Q: The target is a bacterial DUF3224 domain-containing protein.

Target sequence: MKRKAKYRIVTIQREMLYVGDEMDHTLTLTAMEGEAVEYQKGVAGEFVSRRSVGFHDRIKGSGPMQGYAVTTFEEGQVYSRYEGQRDAKNKTTTGTWKTYKGVGKLKNIKGQGTFKVSSGTKPDEYILEIDGDYEL

Starting minibinder: MEEEELTEEDKAYMRKIAGRYQAFLAEQKKKGEEANFILLLKALTGEQKKEYEDFMPKVFERFLAMPN

Predicted starting complex, target first:
Amino acid sequence: MKRKAKYRIVTIQREMLYVGDEMDHTLTLTAMEGEAVEYQKGVAGEFVSRRSVGFHDRIKGSGPMQGYAVTTFEEGQVYSRYEGQRDAKNKTTTGTWKTYKGVGKLKNIKGQGTFKVSSGTKPDEYILEIDGDYEL
Amino acid sequence: MEEEELTEEDKAYMRKIAGRYQAFLAEQKKKGEEANFILLLKALTGEQKKEYEDFMPKVFERFLAMPN
């Protein structure tokens, strides 16, 4: 089954540290929440919420990231682990995701794919596009 | 959303893992090998790996419990 979705995501909390080996080297823990712009309704009903937490390792705004997300539907949840790369020049983050836990009607979900994050229309707002496959 | 979502305990762990990252960077530079935070995470074993794997879900659970 195909999983294709688009979310508007917003940073709701951030804690940043300077790593100290280079001037513009930061390690940031970021909490985000999202709302669905486009998604496929499945066996667990309508979208309710998406929340994520991740680490971002950046030198001059570019670098790798890793985190965890949960997408909640009316009758189930899916938990995913993701990792990717930020490109400061293009203001995009791209990477991969994989499910590691399901709840309710999604308890047996297995899925994986790719994602792309691009700038939204406001500071700390982004557009997340998800593409991949899942099975129940 | 207030910075109180991240507790003093959370911030202490962030400093701890950042310290390990600093040591990893120095070690990898000495060996001429690539280093970044994701490579550090993949290199963690034993108690250090368990600490990270316990930390992230704990922060995540507190975040999930917050009002929308």
């Amino acid at each position: 089954m195909k999983r294709k979705a688009k979310y508007r995501i917003v940073t709701i909390q951030r804690e940043m540290l300077y790593v100290g080996d280079e001037m513009d080297h930061t390690l940031t823990l970021t909490a985000m929440e999202g709302e669905a712009v486009e998604y496929q309704k499945g066996v667990a009903g309508e979208f309710v919420s998406r929340r994520s937490v991740g680490f971002h390792d950046r030198i001059k705004g570019s670098g790798p990231m890793q985190g965890y997300a949960v997408t909640t539907f009316e009758e189930g949840q899916v938990y995913s682990r993701y990792e990717g790369q930020r490109d400061a020049k293009n203001k995009t983050t791209t990477g991969t995701w994989k499910t590691y836990k399901g709840v309710g009607k999604l308890k047996n979900i297995k899925g994986q794919g790719t994602f792309k994050v691009s700038s939204g229309t406001k500071p700390d707002e982004y557009i997340l596009e998800i593409d991949g496959d899942y099975e129940l | 959303m207030e910075e109180e979502e991240l507790t003093e305990e959370d911030k202490a762990y962030m400093r701890k893992i950042a310290g390990r990252y600093q040591a990893f960077l120095a070690e990898q530079k000495k060996k001429g090998e690539e280093a970044n935070f994701i490579l550090l995470l993949k290199a963690l074993t034993g108690e250090q790996k368990k600490e990270y794997e316990d930390f992230m879900p704990k922060v995540f659970e507190r975040f999930l419990a917050m009002p929308n």

A: All structures and binding effects described here come from computational prediction, not laboratory measurement.

Q: The first trial is E5→V, at a binder loop glutamate resting against target Q13. Is this version a better binder than the start?

A: Yes, it's predicted to be far better, and it becomes the parent for further swaps. The valine contacts target I12 and A31, with a backbone hydrogen bond to Q13, while binder K11 gains a salt bridge to target E15. A nonpolar side chain probably suits this hydrophobic patch better than a charged one.

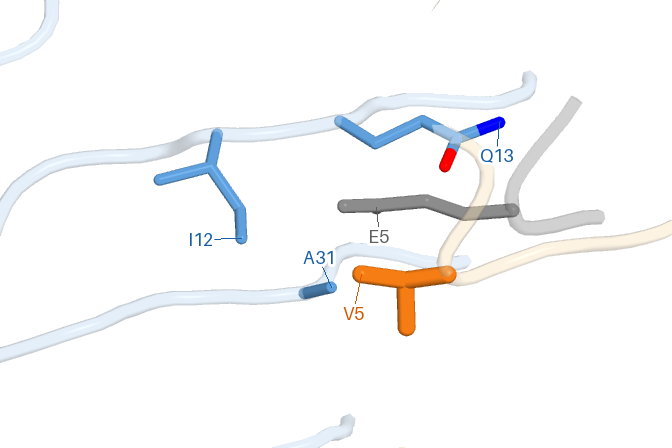
E5→V with target I12, Q13 and A31, showing the old side chain in gray, the new in orange and target residues in blue. These views use one predicted model apiece and draw its polar contacts as dashes; a bond that most other predictions lack is treated as absent in the text.

Q: Binder F55, in helix 3, lies against target L29 and the target's own F55. Where does F55→N belong: stronger binder, weaker binder or no change?

A: Much weaker, as modelled, so the parent stays. Asparagine makes no lasting contact with the target, probably being too short and polar to cover those hydrophobic residues.

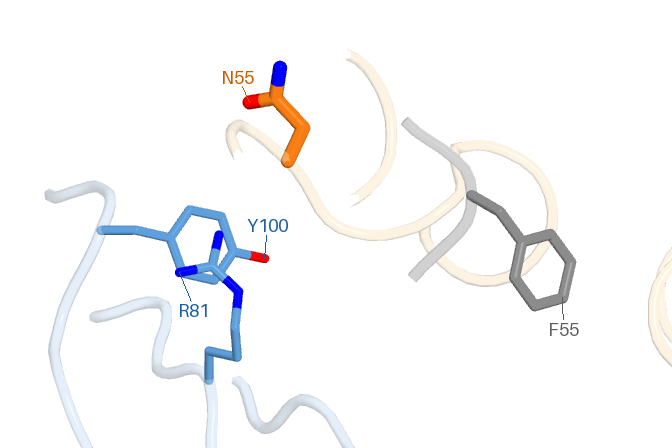
F55→N with target R81 and Y100, the old binder overlaid on the new pose.

Q: Binder loop residue L6 touches target Q13, E15 and L29. Would L6→F mature affinity?

A: Yes, predicted affinity rises, and the swap is kept. Phenylalanine retains those contacts and the backbone hydrogen bond to Q13, adding target T30, A31 and V53. The larger ring seems to cover more of the strand surface.

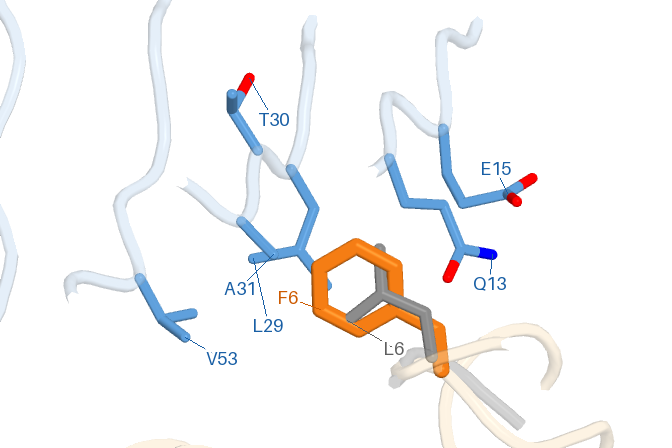
L6→F with target Q13, E15, L29, T30, A31 and V53.

Q: Binder P57, in helix 3, only grazes target Y68. Does P57→I bind better than the parent?

A: No, they're predicted to be on par, and proline stays. Isoleucine finds no stable contact, so its hydrophobic bulk apparently goes unused.

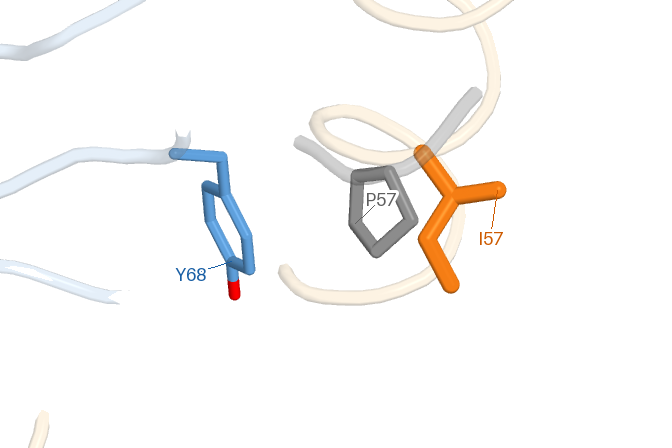
P57→I with target Y68.

Q: Binder L25, in helix 1, brushes target V19, D21 and H25. Is L25→I stronger, weaker or unchanged?

A: Computed binding is unchanged, so leucine remains. Isoleucine settles against target D21, a charged loop residue that probably offers a nonpolar side chain little.

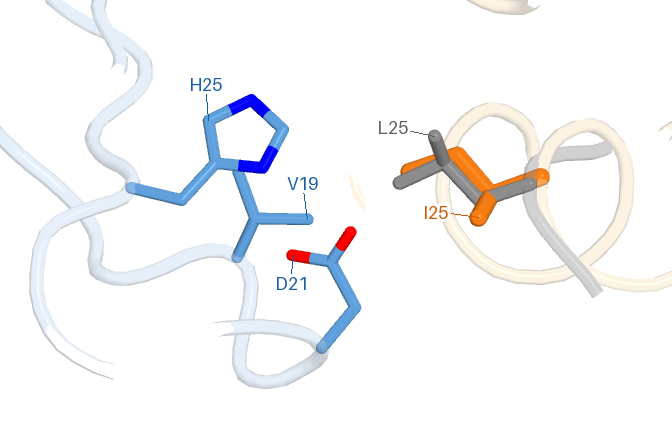
L25→I with target V19, D21 and H25.

Q: In binder helix 3, F63 contacts target A31, M32, R51, S52 and V53, while L64 contacts target R51, V70 and Y79. Would F63→Q with L64→R improve affinity?

A: No, the pair erodes predicted affinity and is dropped. Glutamine only skims target R51, and arginine hardly reaches Y79. Lost hydrophobic packing is the likely cost, though neither swap can be blamed alone.

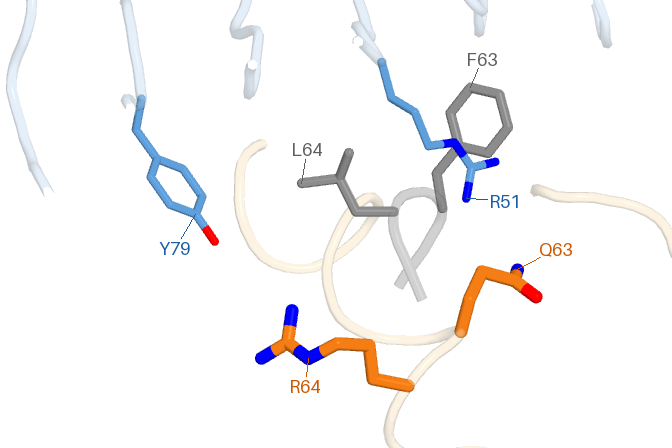
F63→Q and L64→R with target R51 and Y79, the old binder overlaid on the new pose.

Q: In binder helix 1, M14 touches target E15, M16, L17, T28 and L29. Binder Y21 rests on target V19 and H25 and hydrogen-bonds to D57. Is M14→Y with Y21→H a better binder?

A: No, it's predicted to be far poorer, and the parent stands. The new tyrosine hydrogen-bonds to the target backbone, but histidine, now against target V19 and L27, loses D57. Binder F55 also leaves target L29 and F55. Together the swaps may disturb more packing than the new bonds repay.

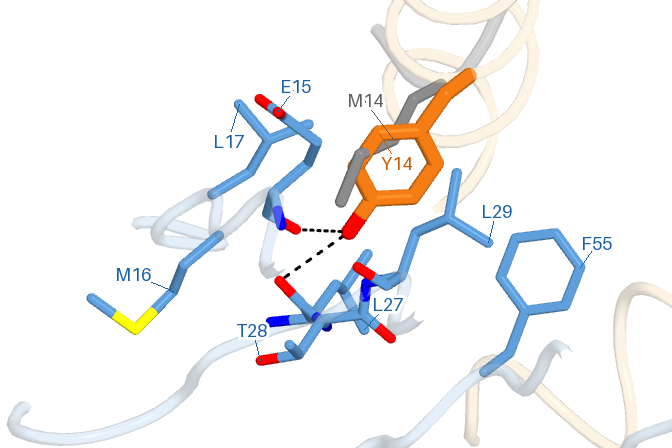
M14→Y with target E15, M16, L17, L27, T28, L29 and F55.

Q: Binder loop residue N36 touches target P64, and binder L64 touches target R51, V70 and Y79. Is N36→M with L64→F stronger, weaker or the same?

A: Much weaker in the prediction, so neither is kept. Methionine has no steady partner, and binder I38 also loses target P64. Phenylalanine retains target V70 and Y79, with a backbone hydrogen bond to R51. Either the loss around P64 or a poorly fitting ring could be responsible.

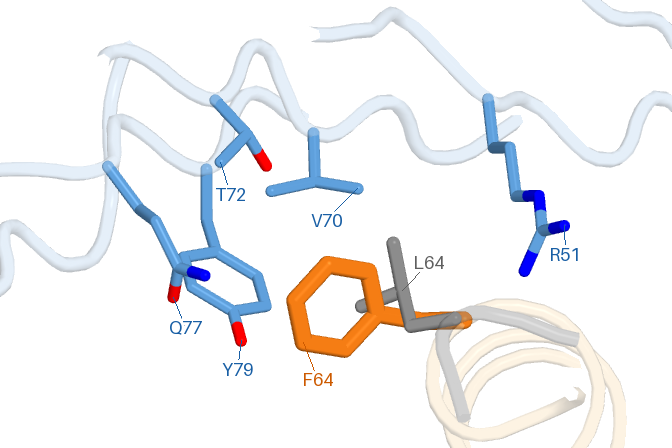
L64→F with target R51, V70, T72, Q77 and Y79.

Q: Would Y21→R alone, replacing the binder tyrosine that meets target V19, H25 and D57, count as affinity-maturing?

A: No, predicted affinity falls sharply, and tyrosine stays. Arginine keeps target H25 and forms a salt bridge with D57, but gives up V19. Binder F37 and F55 also lose target L27 and L29, respectively. The charge pair apparently cannot replace the packing that a six-membered ring supports.

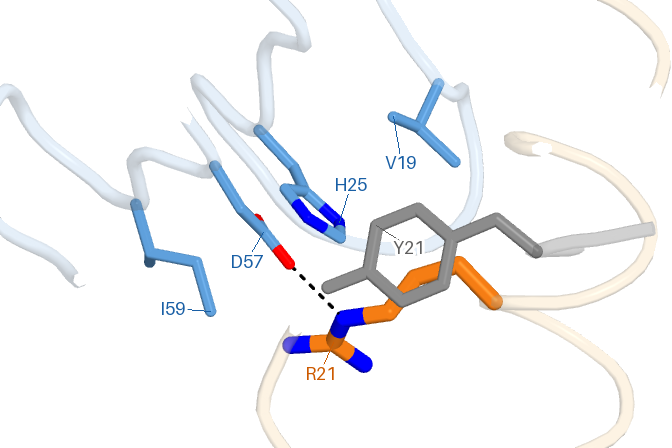
Y21→R with target V19, H25, D57 and I59.

Q: In helix 3, binder F60 contacts target V53, Y68, A69, V70 and Y79, and binder L64 meets target R51, V70 and Y79. Does F60→L with L64→K beat the parent?

A: Yes, it's the better predicted binder, and both swaps carry forward. Leucine keeps the ring's partners and adds target S52. Lysine still touches target V70 and hydrogen-bonds to Q77, Y79 and, through the backbone, R51. Binder E61 also gains a hydrogen bond to target Y79. These polar links may help, as may the leucine's fit, but the contributions can't be separated.

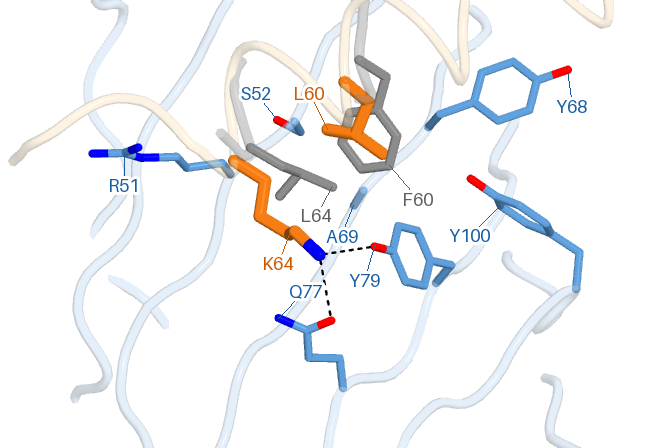
F60→L and L64→K with target R51, S52, Y68, A69, Q77, Y79 and Y100.

Q: Binder M14 now spans target E15, M16, L17, T28, L29 and F55, while binder L25 grazes target V19, D21 and H25. How does M14→L with L25→I sort: stronger, weaker or no change?

A: No predicted change, so neither is adopted. Leucine trades target M16 and T28 for L27, and isoleucine touches D21. Hydrophobic coverage probably stays comparable.

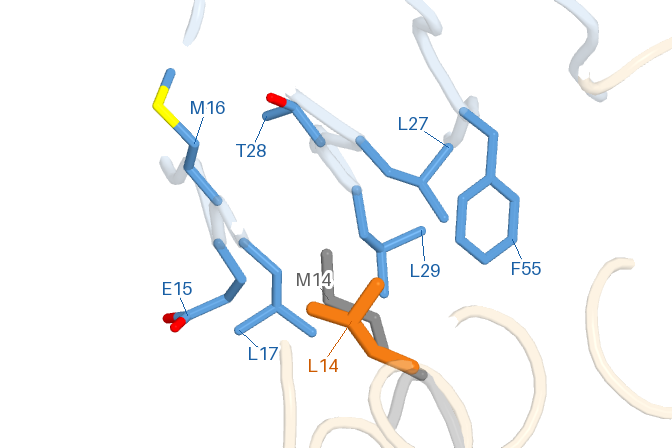
M14→L with target E15, M16, L17, L27, T28, L29 and F55.

Q: Binder K11, in helix 1, forms a salt bridge with target E15. Does K11→R mature affinity?

A: No, modelled affinity stays flat, and lysine remains. Arginine makes the same bridge, suggesting that either positive side chain serves.

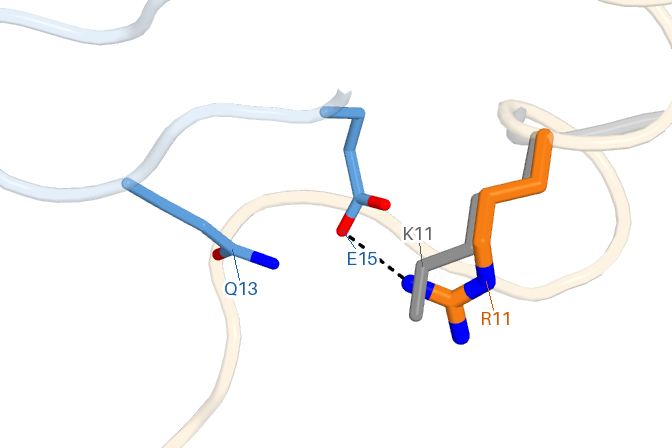
K11→R with target Q13 and E15.

Q: Binder A18, in helix 1, scarcely reaches target L17 and L27. Is the A18→L version a better binder?

A: No, they're expected to bind alike, so alanine stays. Leucine does pack against target L17, V19 and L27, and the contacts don't explain why that brings no gain.

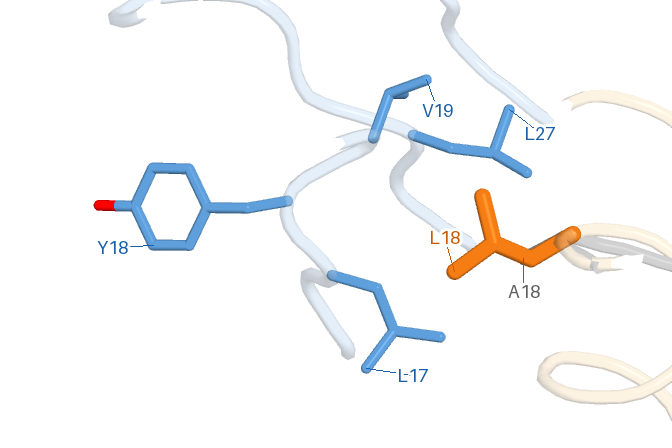
A18→L with target L17, Y18, V19 and L27.

Q: Binder M14 lies across the target strands around L17 and L29, and binder Y21 hydrogen-bonds to target D57. Is M14→L with Y21→F stronger, weaker or unchanged?

A: Unchanged in the prediction, and the parent holds. Leucine again picks up target L27. Phenylalanine keeps target V19, H25 and D57 without the hydrogen bond, which suggests the ring matters more than its hydroxyl.

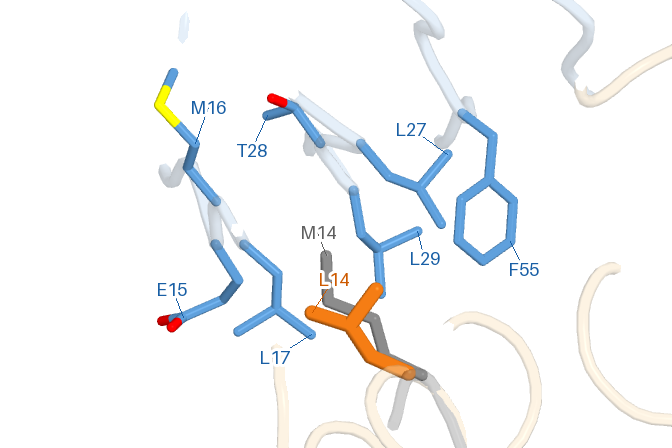
M14→L with target E15, M16, L17, L27, T28, L29 and F55.

Q: Binder L60 sits against target S52, V53, Y68, A69, V70 and Y79. Would L60→I raise affinity?

A: No, computed affinity is level, so leucine is retained. Isoleucine keeps all those partners and adds target R51, probably filling the site about equally well.

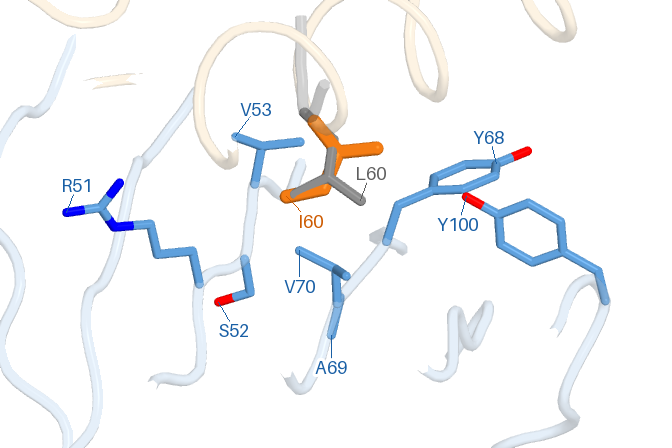
L60→I with target R51, S52, V53, Y68, A69, V70 and Y100.

Q: Binder L25 still lightly touches target V19, D21 and H25. Does L25→I alone make the current parent a better binder?

A: No, they're predicted to be on par, and the swap is left out. Isoleucine again meets target D21, at what seems a tolerant edge of the interface.

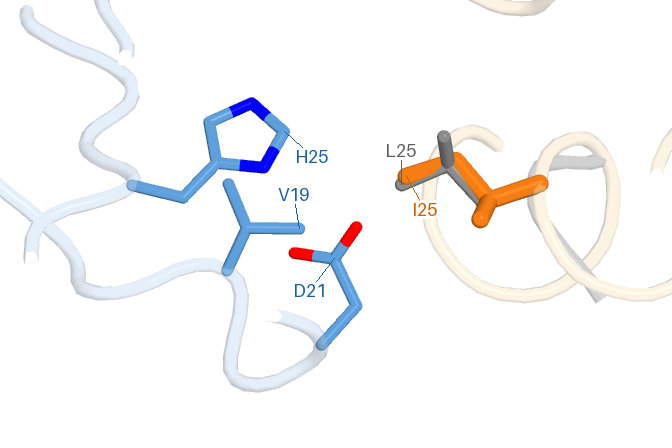
L25→I with target V19, D21 and H25.

Q: Binder A18 skims target L17 and L27, while binder Y21 contacts target V19, H25 and D57. Is A18→F with Y21→F stronger, weaker or the same?

A: About the same, as modelled, so neither is kept. Binder F18 reaches target L17, Y18, V19 and L27, while binder F21 holds only target D57. Gains at one position may offset losses at the other.

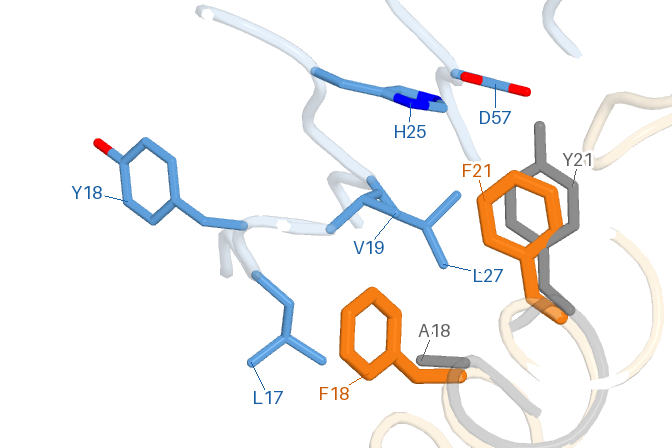
A18→F and Y21→F with target L17, Y18, V19, H25, L27 and D57.

Q: Binder V59, in helix 3, makes glancing contact with target V53. Is V59→L affinity-maturing?

A: No, predicted affinity stays flat, and valine remains. Leucine reaches target L29 and V53, but binder M56 already touches both, perhaps leaving little to gain.

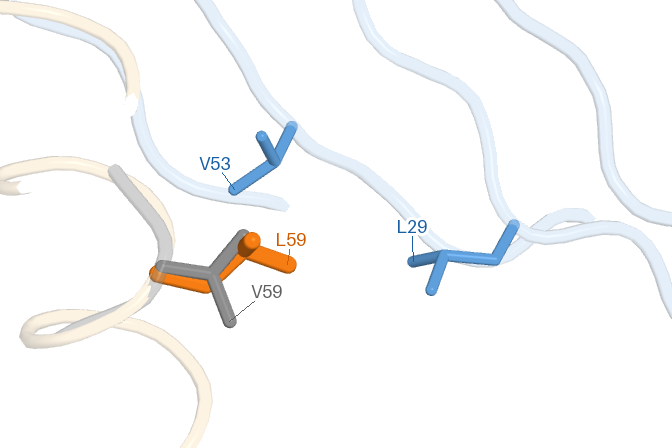
V59→L with target L29 and V53.

Q: Which design is best overall?

A: The one carrying E5→V, L6→F, F60→L and L64→K. It is predicted to bind far better than the start, with a confidently modelled interface.

Its sequence: MEEEVFTEEDKAYMRKIAGRYQAFLAEQKKKGEEANFILLLKALTGEQKKEYEDFMPKVLERFKAMPN

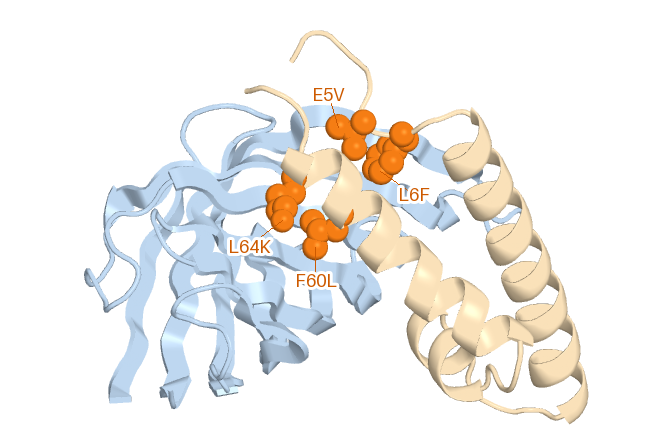
The whole final complex, with the target in pale blue, the binder in pale orange and side chains that differ from the start as orange spheres.

Q: What does this target want from a binder?

A: The predictions favor hydrophobic coverage of its strands, supported by polar links. In the binder's opening loop, that means valine at 5 against target I12 and A31, and phenylalanine at 6 across L29 to A31. In helix 1, they favor tyrosine at 21, with phenylalanine tolerated in paired swaps. They accept either lysine or arginine at 11, facing target E15, and methionine or leucine at 14.

In binder helix 3, they favor phenylalanine at 55, and leucine or isoleucine at 60 together with lysine at 64, near target Q77 and Y79. Binder F63 and N36 look worth preserving, though each is changed only in a pair. Binder F37, Y52 and M56 also cover target F55, but no trial varies them.

The predictions disfavor glutamate at binder position 5, asparagine at 55 and arginine at 21, along with M14→Y plus Y21→H, F63→Q plus L64→R, and N36→M plus L64→F. Larger or reshaped hydrophobic side chains at 18, 25, 57 and 59 bring no predicted gain, even where they add contacts.